An arginine stands at the edge of the binding site, beside a strand surface where nonpolar side chains meet a pair of glutamates. It belongs to the target, a C-type lysozyme inhibitor domain-containing protein from Mesorhizobium, and the binder is a nanobody. All structures and outcomes here are computed, not measured.

Target sequence: MAESTSEAQPRMASYNCAGGALVTVENFGSSVHVVGPEGESLDLPASPATQRNRYGEGSDAIVIEGREALLMQRGHEPLTCMR

Starting nanobody: QVQLVESGGGLVQPGGSLRLSCVASGFTLSTFGLSNVGWFRQAPGKEREGLSRIFLDPDGYTSYSDSVKGRFTISRDNAKNTVYLQMNSLKPEDTAVYYCARGRGVELSPSNFDYWGQGTQVTVSS

Here is the predicted structure of the unmutated complex.
Amino acid sequence: MAESTSEAQPRMASYNCAGGALVTVENFGSSVHVVGPEGESLDLPASPATQRNRYGEGSDAIVIEGREALLMQRGHEPLTCMR
Amino acid sequence: QVQLVESGGGLVQPGGSLRLSCVASGFTLSTFGLSNVGWFRQAPGKEREGLSRIFLDPDGYTSYSDSVKGRFTISRDNAKNTVYLQMNSLKPEDTAVYYCARGRGVELSPSNFDYWGQGTQVTVSS
Repeated sequence: MAESTSEAQPRMASYNCAGGALVTVENFGSSVHVVGPEGESLDLPASPATQRNRYGEGSDAIVIEGREALLMQRGHEPLTCMR
Repeated sequence: QVQLVESGGGLVQPGGSLRLSCVASGFTLSTFGLSNVGWFRQAPGKEREGLSRIFLDPDGYTSYSDSVKGRFTISRDNAKNTVYLQMNSLKPEDTAVYYCARGRGVELSPSNFDYWGQGTQVTVSS
């Protein structure tokens, strides 16, 4: 059975993260909109532009592979997340 | 083929410091995705415990277990293809075999790590 999960992410997903935090991601393909655990919003482009699993700008980034994500924000501990 | 070789273990008095090294071959220490290198330890009769890891993303994000946070520091030197664990304020309960490992994913659990070094003994005793 062929799996194609590495190429597709849901348009909207909620992740359960360390410490009970909740993170939401809206995936536009070349960018994401991330709502962090305190309701803060980030709009992150693919970075580098050729990578389909990493989005970042400045000191903020999210890496998404399969059902797992790593959210890195300036001034915060990185959040390890699963959906 | 991926290999990891730990070194720097030994006997140290309580309150002392040691720096462990993990030399990697067969992969580079900077890559995108959720690949990471971590340090684990196992004392006799205990389960292998995750201590710290560094994601191989170019920004080098790190995390620590509560048992070592504030005392241990993970770092990497990409030119030497080496990951380090600086261990300060060592206590007798830190006595264990220390392993470095490479894996993929967000959980610092042995089951996420596919490649393991042979281990290096750290003994904290008077």

Numbering is sequential along each chain, with no antibody scheme. Swaps are always in the nanobody, and the residues they touch are the target's. Each trial is made from the best design so far, the incumbent, and compared with it.

## Trial 1

What comes of T62L, where the CDR2 threonine only grazes the target's Pro78?

Predicted affinity is about the same, so the start remains the incumbent. Leucine makes no lasting contact, which suggests a position outside the working interface.

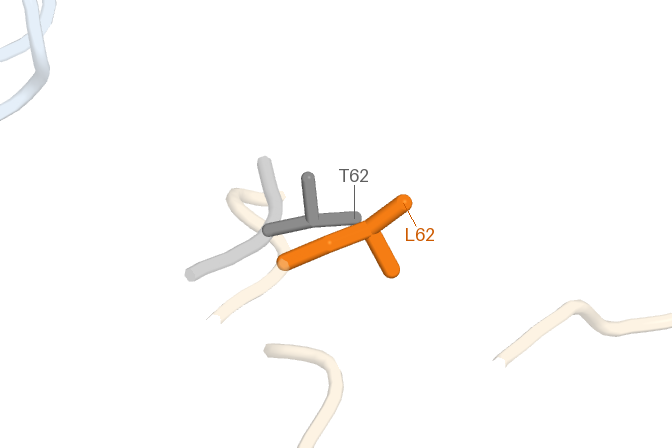
T62L has no target residue close enough to draw; close-ups show old side chains gray, new ones orange and target residues blue. In every panel, a dashed line is a polar contact in that particular model; the text goes by what most predictions agree on, which may be fewer bonds.

## Trial 2

The nanobody's Leu34 lies against Val63, Glu65 and Glu68, its Tyr61 against Met72 and Pro78, and its Val106 against Glu68, Thr80 and Met82. How does L34R/Y61I/V106H fare?

Predicted affinity is far lower, and the variant cannot be placed reliably. Polar replacements for leucine and valine may spoil the packing, but no single swap can be blamed.

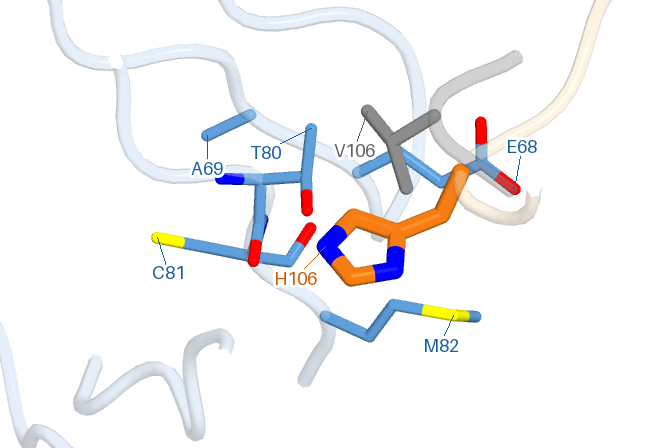
V106H is laid onto the incumbent's pose near target Glu68, Thr80 and Met82.

## Trial 3

What about F55Y/D57P/G105S, where phenylalanine touches Leu70, aspartate forms a salt bridge with Arg54, and glycine skims Glu68?

The result is much lower predicted affinity, with no dependable binding geometry. Proline may distort CDR2, or the added hydroxyl may suit Leu70 poorly.

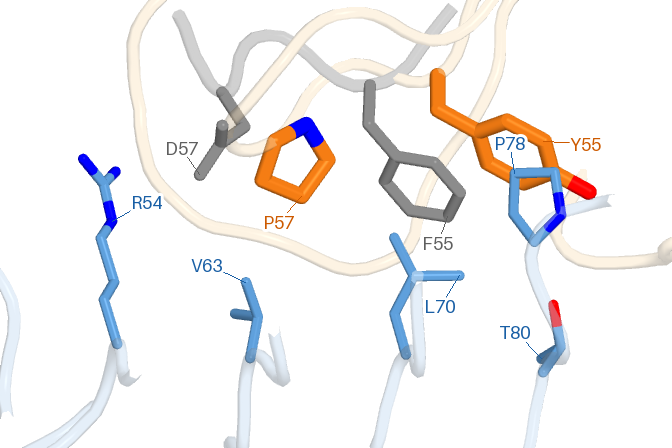
F55Y and D57P appear with target Arg54, Val63 and Leu70.

## Trial 4

The nanobody's Val37 has no steady partner, its Arg104 pairs with Glu65, and its Val106 meets Glu68, Thr80 and Met82. What does V37I/R104N/V106F do?

It leaves predicted affinity far lower and the pose uncertain. Asparagine cannot keep the salt bridge, and phenylalanine may crowd the target's strands, though these effects are not separated.

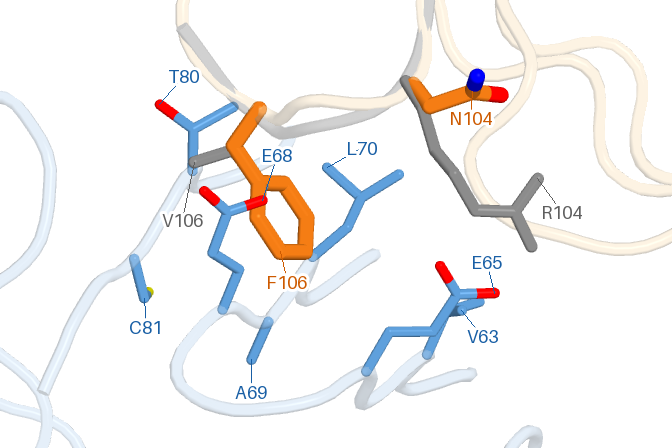
V106F and R104N are overlaid on the incumbent's pose by target Glu65, Glu68 and Thr80.

## Trial 5

What happens when D57S replaces the CDR2 aspartate that rests on Arg54 and pairs with its charge?

Predicted affinity is higher, making this the incumbent. Serine only brushes Val63. The nanobody's Asp59, also paired with Arg54, gains Met72, while its Tyr61 shifts from Met72 to Leu70 and its Phe32 leaves Arg54. A second carboxylate beside this nonpolar patch may cost more in lost hydration than its salt bridge repays.

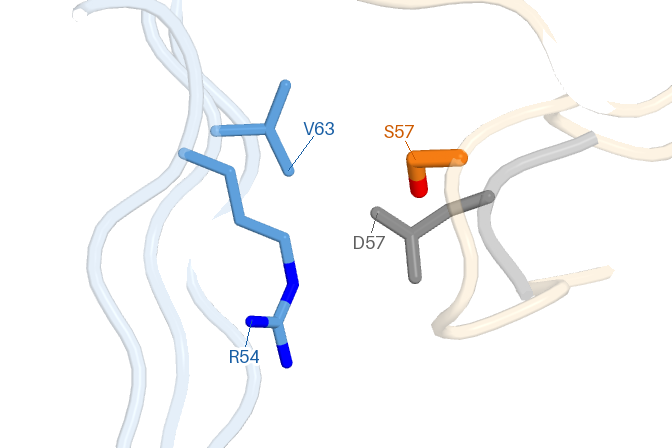
D57S is shown with target Arg54 and Val63.

## Trial 6

How does F32Y/S57D/L108F compare, given that phenylalanine touches Gln51, serine brushes Val63, and leucine has no regular contact?

Predicted affinity hardly moves, and the incumbent stays. Tyrosine reaches Pro48, Gln51 and Arg54, aspartate regains its salt bridge, and position 108 remains unengaged. The nanobody's Phe55 adds Thr80, but its Val106 loses a backbone hydrogen bond to Glu68. Gains and losses may cancel.

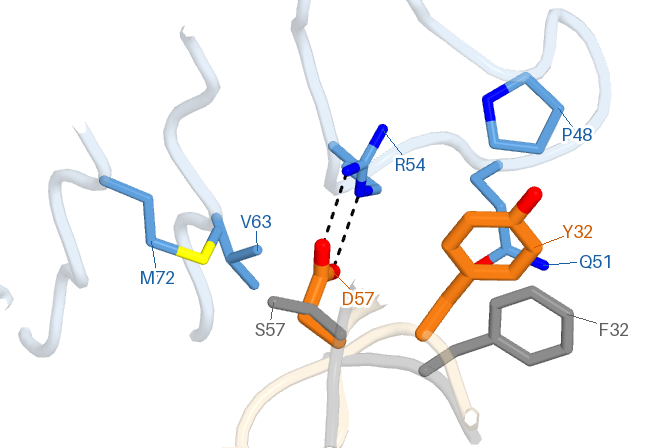
F32Y and S57D appear near target Pro48, Gln51 and Arg54, with the incumbent laid onto the new pose.

## Trial 7

What follows when F55W enlarges the CDR2 ring that sits on Leu70?

Far lower predicted affinity follows, without a trustworthy pose. Tryptophan's double ring may fit badly in a space that accommodates phenylalanine.

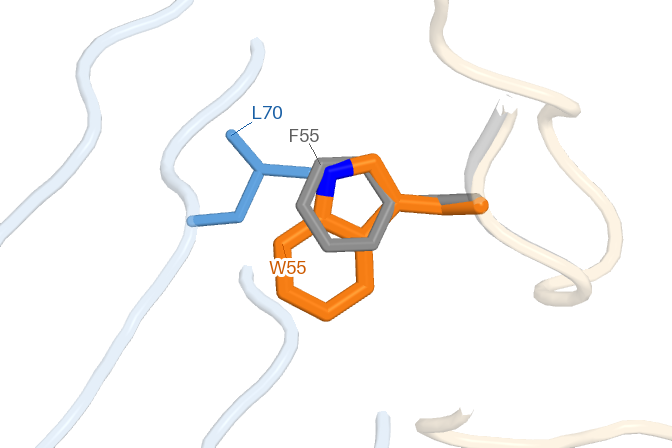
F55W is superimposed on the incumbent's pose beside target Leu70.

## Trial 8

The nanobody's Pro58 leans on Arg54. What is the effect of P58Y?

Predicted affinity is lower, although tyrosine keeps Arg54 and adds Pro48. The contacts do not explain this; proline's rigidity may help shape CDR2.

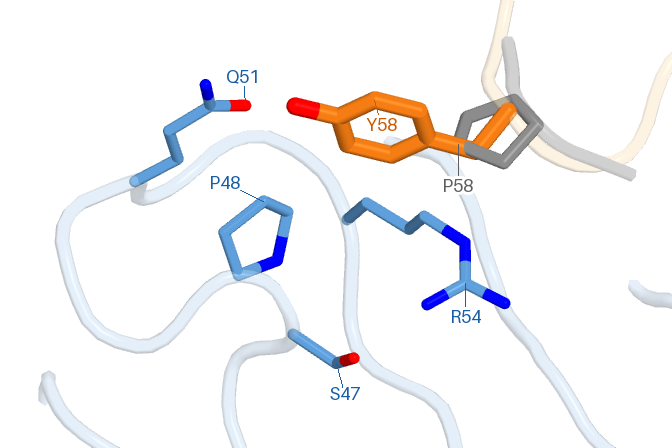
P58Y is drawn with target Pro48, Gln51 and Arg54.

## Trial 9

In CDR1, Leu34 nestles among Val63, Glu65 and Glu68, its backbone hydrogen-bonded to Glu65. How does L34H do?

This swap alone makes predicted affinity far lower, and no convincing pose emerges. Flat, polar histidine probably cannot match leucine's fit against the valine and the glutamates' carbon stems.

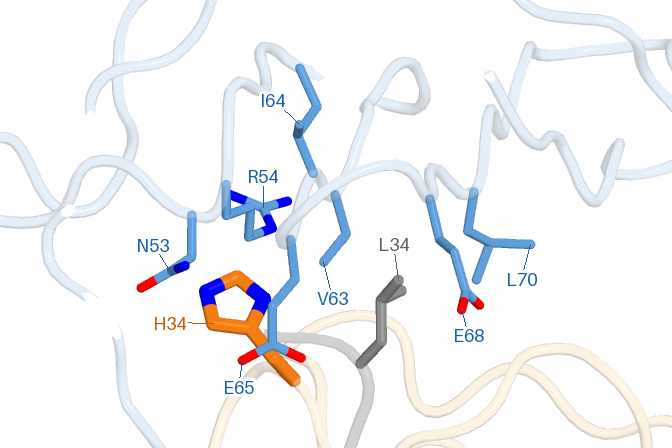
L34H is laid onto the incumbent's pose among target Val63, Glu65 and Glu68.

## Trial 10

What does F32Y do by itself, adding a hydroxyl to the CDR1 ring that touches Gln51?

It gives higher predicted affinity and is carried forward. Tyrosine lies against both Pro48 and Gln51. A ring with a polar tip plausibly suits this exposed target loop, though no new hydrogen bond is seen.

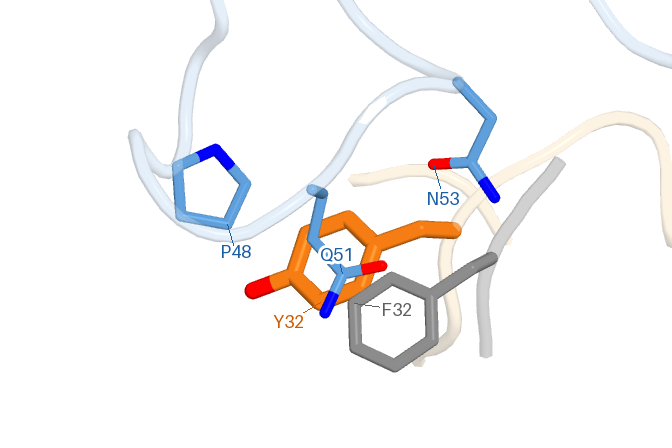
F32Y appears with target Pro48, Gln51 and Asn53.

## Trial 11

What of Y32L/G33Y/F55Y, where tyrosine covers Pro48 and Gln51, glycine skims Asn53, Val63 and Glu65, and phenylalanine meets Leu70?

Predicted affinity comes out far lower, with the placement unresolved. Losing one CDR1 ring and adding another where there was no side chain may disrupt the loop, and F55Y could also contribute.

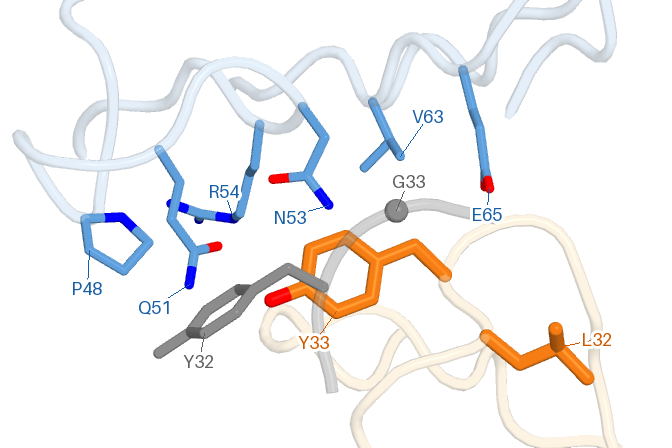
G33Y and Y32L are shown with target Pro48, Gln51, Asn53 and Val63.

## Trial 12

The nanobody's Phe55 contacts Leu70, its Asp59 engages Arg54 and Met72, and its Val106 touches Glu68, Thr80 and Met82. Where does F55I/D59I/V106T lead?

It leads to much lower predicted affinity and no reliable pose. A ring, a salt bridge and some nonpolar surface go together, and any of them might matter.

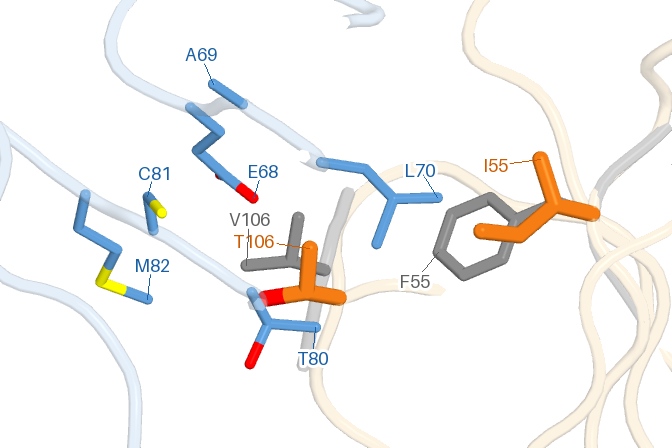
V106T and F55I are overlaid on the incumbent's pose near target Glu68, Leu70 and Thr80.

## Trial 13

What if G33L puts a side chain on the CDR1 glycine that grazes Asn53, Val63 and Glu65?

Predicted affinity is far lower, and the complex is poorly defined. Glycine probably lets the loop approach closely, or bend in a way that larger residues resist.

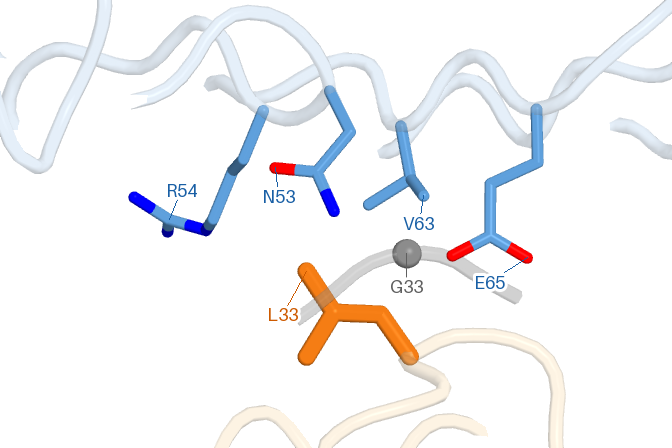
G33L is drawn with target Asn53, Val63 and Glu65.

## Trial 14

With Tyr32 now in the nanobody, how does F55W behave at the Leu70 contact?

Again predicted affinity is far lower. This time a pose is available: tryptophan touches Leu70 and Thr80, and the nanobody's Tyr61 regains Met72. These added contacts do not account for the loss, which may reflect strain from the larger ring.

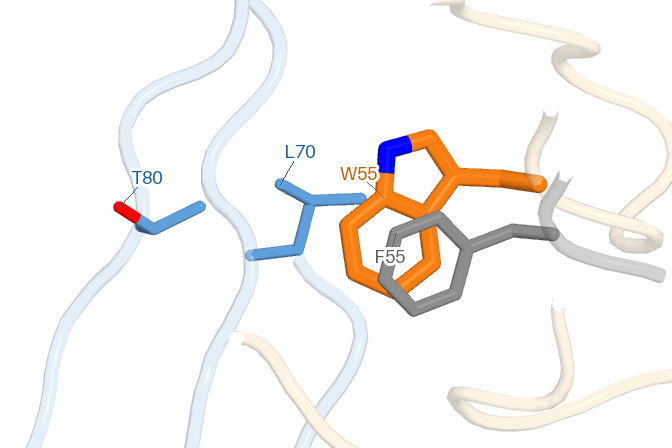
F55W appears beside target Leu70 and Thr80.

## Trial 15

What does Y32L alone do, replacing the ring against Pro48 and Gln51?

The variant has lower predicted affinity. Leucine keeps Gln51 but loses Pro48, suggesting that an aromatic face spans this loop better than a shorter, branched chain.

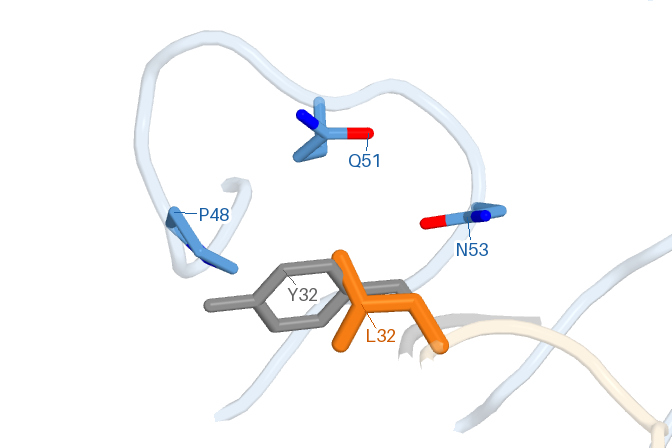
Y32L is shown with target Pro48, Gln51 and Asn53.

## Trial 16

In CDR3, Glu107 rests against Met82. What changes with E107Y?

Predicted affinity ends up lower. Tyrosine touches the same methionine, so the contacts offer no clear reason.

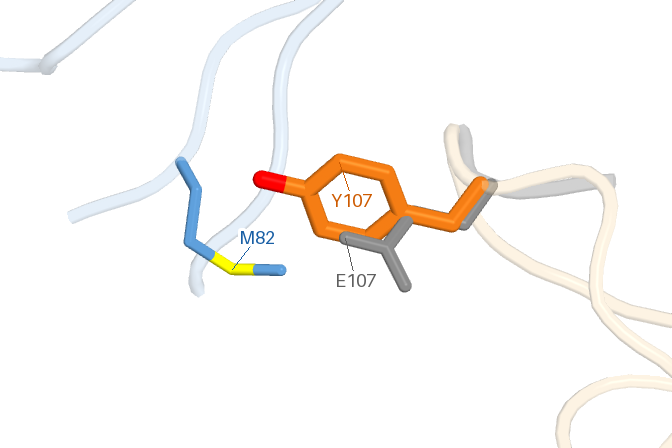
E107Y is drawn beside target Met82.

## Trial 17

How does S35A/S57F/V106L fare, where the serines lightly touch Glu65 and Val63 respectively, and valine meets Glu68, Thr80 and Met82?

Predicted affinity is far higher, and all three swaps enter the incumbent. Phenylalanine spreads over Val63, Leu70 and Met72, while alanine still only grazes Glu65. Leucine keeps Glu68, Thr80 and the backbone hydrogen bond, though both it and the neighbouring Glu107 lose Met82. Burial of the nonpolar patch by the new ring is a plausible cause, but no variant isolates it.

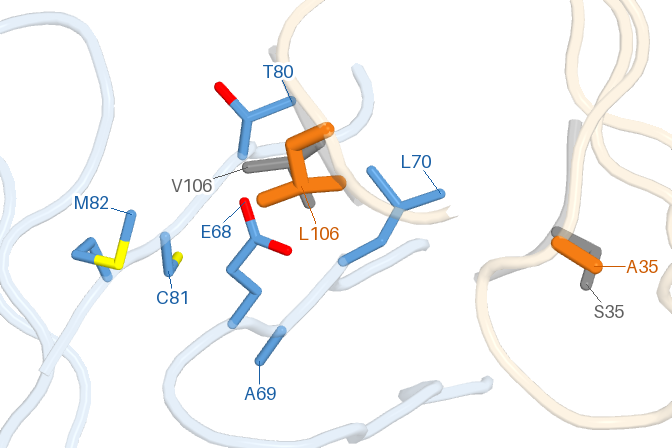
V106L and S35A are shown with target Glu68, Thr80 and Met82.

## Trial 18

What comes of R102V, at a CDR3 arginine that only just reaches Glu3?

Predicted affinity drops far lower, and no pose is secure. So faint a contact hardly explains this. The arginine may support CDR3's shape or complement the target's negative charge.

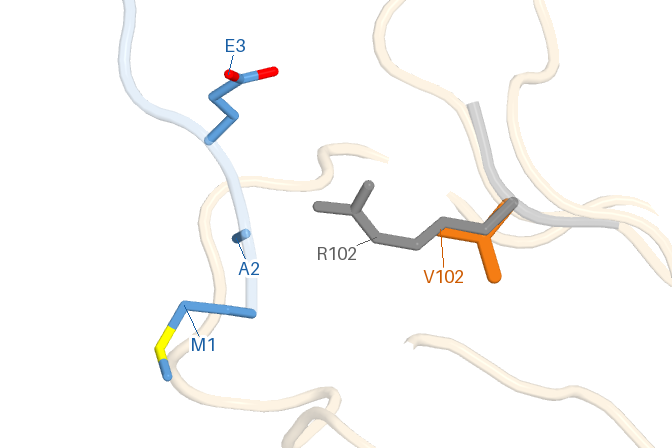
R102V is laid onto the incumbent's pose near target Met1, Ala2 and Glu3.

## Trial 19

In CDR3, Arg102 grazes Glu3, Arg104 touches Glu3 and pairs with Glu65, and Leu106 lies on Glu68 and Thr80. What does R102E/R104D/L106E do?

It yields far lower predicted affinity, with no credible pose. Repulsion from the target's glutamates is likely, although replacing the nanobody's Arg102 is already costly without an added acid.

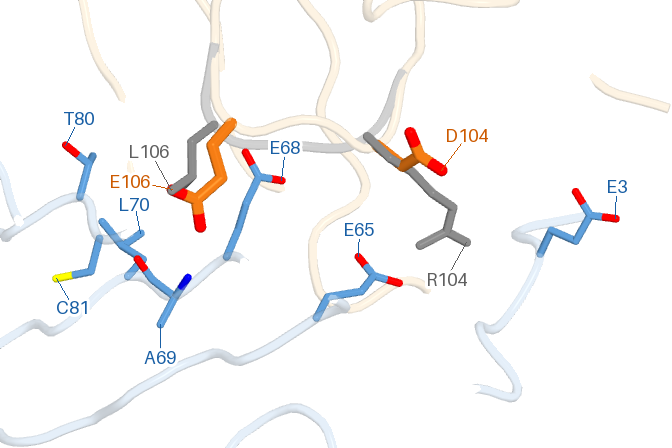
L106E and R104D are overlaid on the incumbent's pose by target Glu3, Glu65 and Glu68.

## What does this target want?

The best design carries F32Y/S35A/D57F/V106L relative to the start. Its predicted affinity is far higher, and its interface is modelled with confidence.

Final nanobody: QVQLVESGGGLVQPGGSLRLSCVASGFTLSTYGLANVGWFRQAPGKEREGLSRIFLFPDGYTSYSDSVKGRFTISRDNAKNTVYLQMNSLKPEDTAVYYCARGRGLELSPSNFDYWGQGTQVTVSS

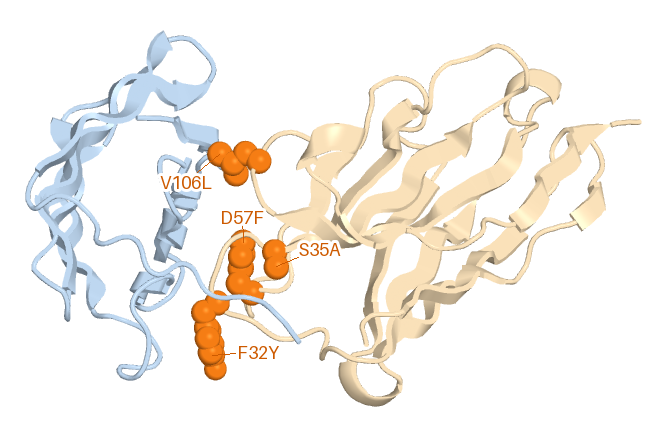
The final complex shows the target pale blue, the nanobody pale orange and side chains that differ from the start as orange spheres.

The predictions favor aromatic cover for the target's Val63, Leu70 and Met72, supplied by the nanobody's Phe55, Phe57 and Tyr61. Beside these rings, Pro58 and the acidic Asp59 of CDR2 engage the target's Arg54. In CDR1 they favor tyrosine at 32 against the target's Pro48 and Gln51, glycine at 33, and an aliphatic leucine at 34. In CDR3 they favor arginines at 102 and 104 facing the target's glutamates, with an aliphatic residue at 106. Backbone hydrogen bonds from positions 34 and 106 reach the target's Glu65 and Glu68 respectively.

Single swaps argue against leucine at 32 or 33, histidine at 34, tryptophan at 55, tyrosine at 58 or 107, and valine at 102. Added acids in CDR3 also look unfavorable, though they are tested only together. Extra contacts alone are a poor guide, since a larger side chain can touch more of this target and still have lower predicted affinity.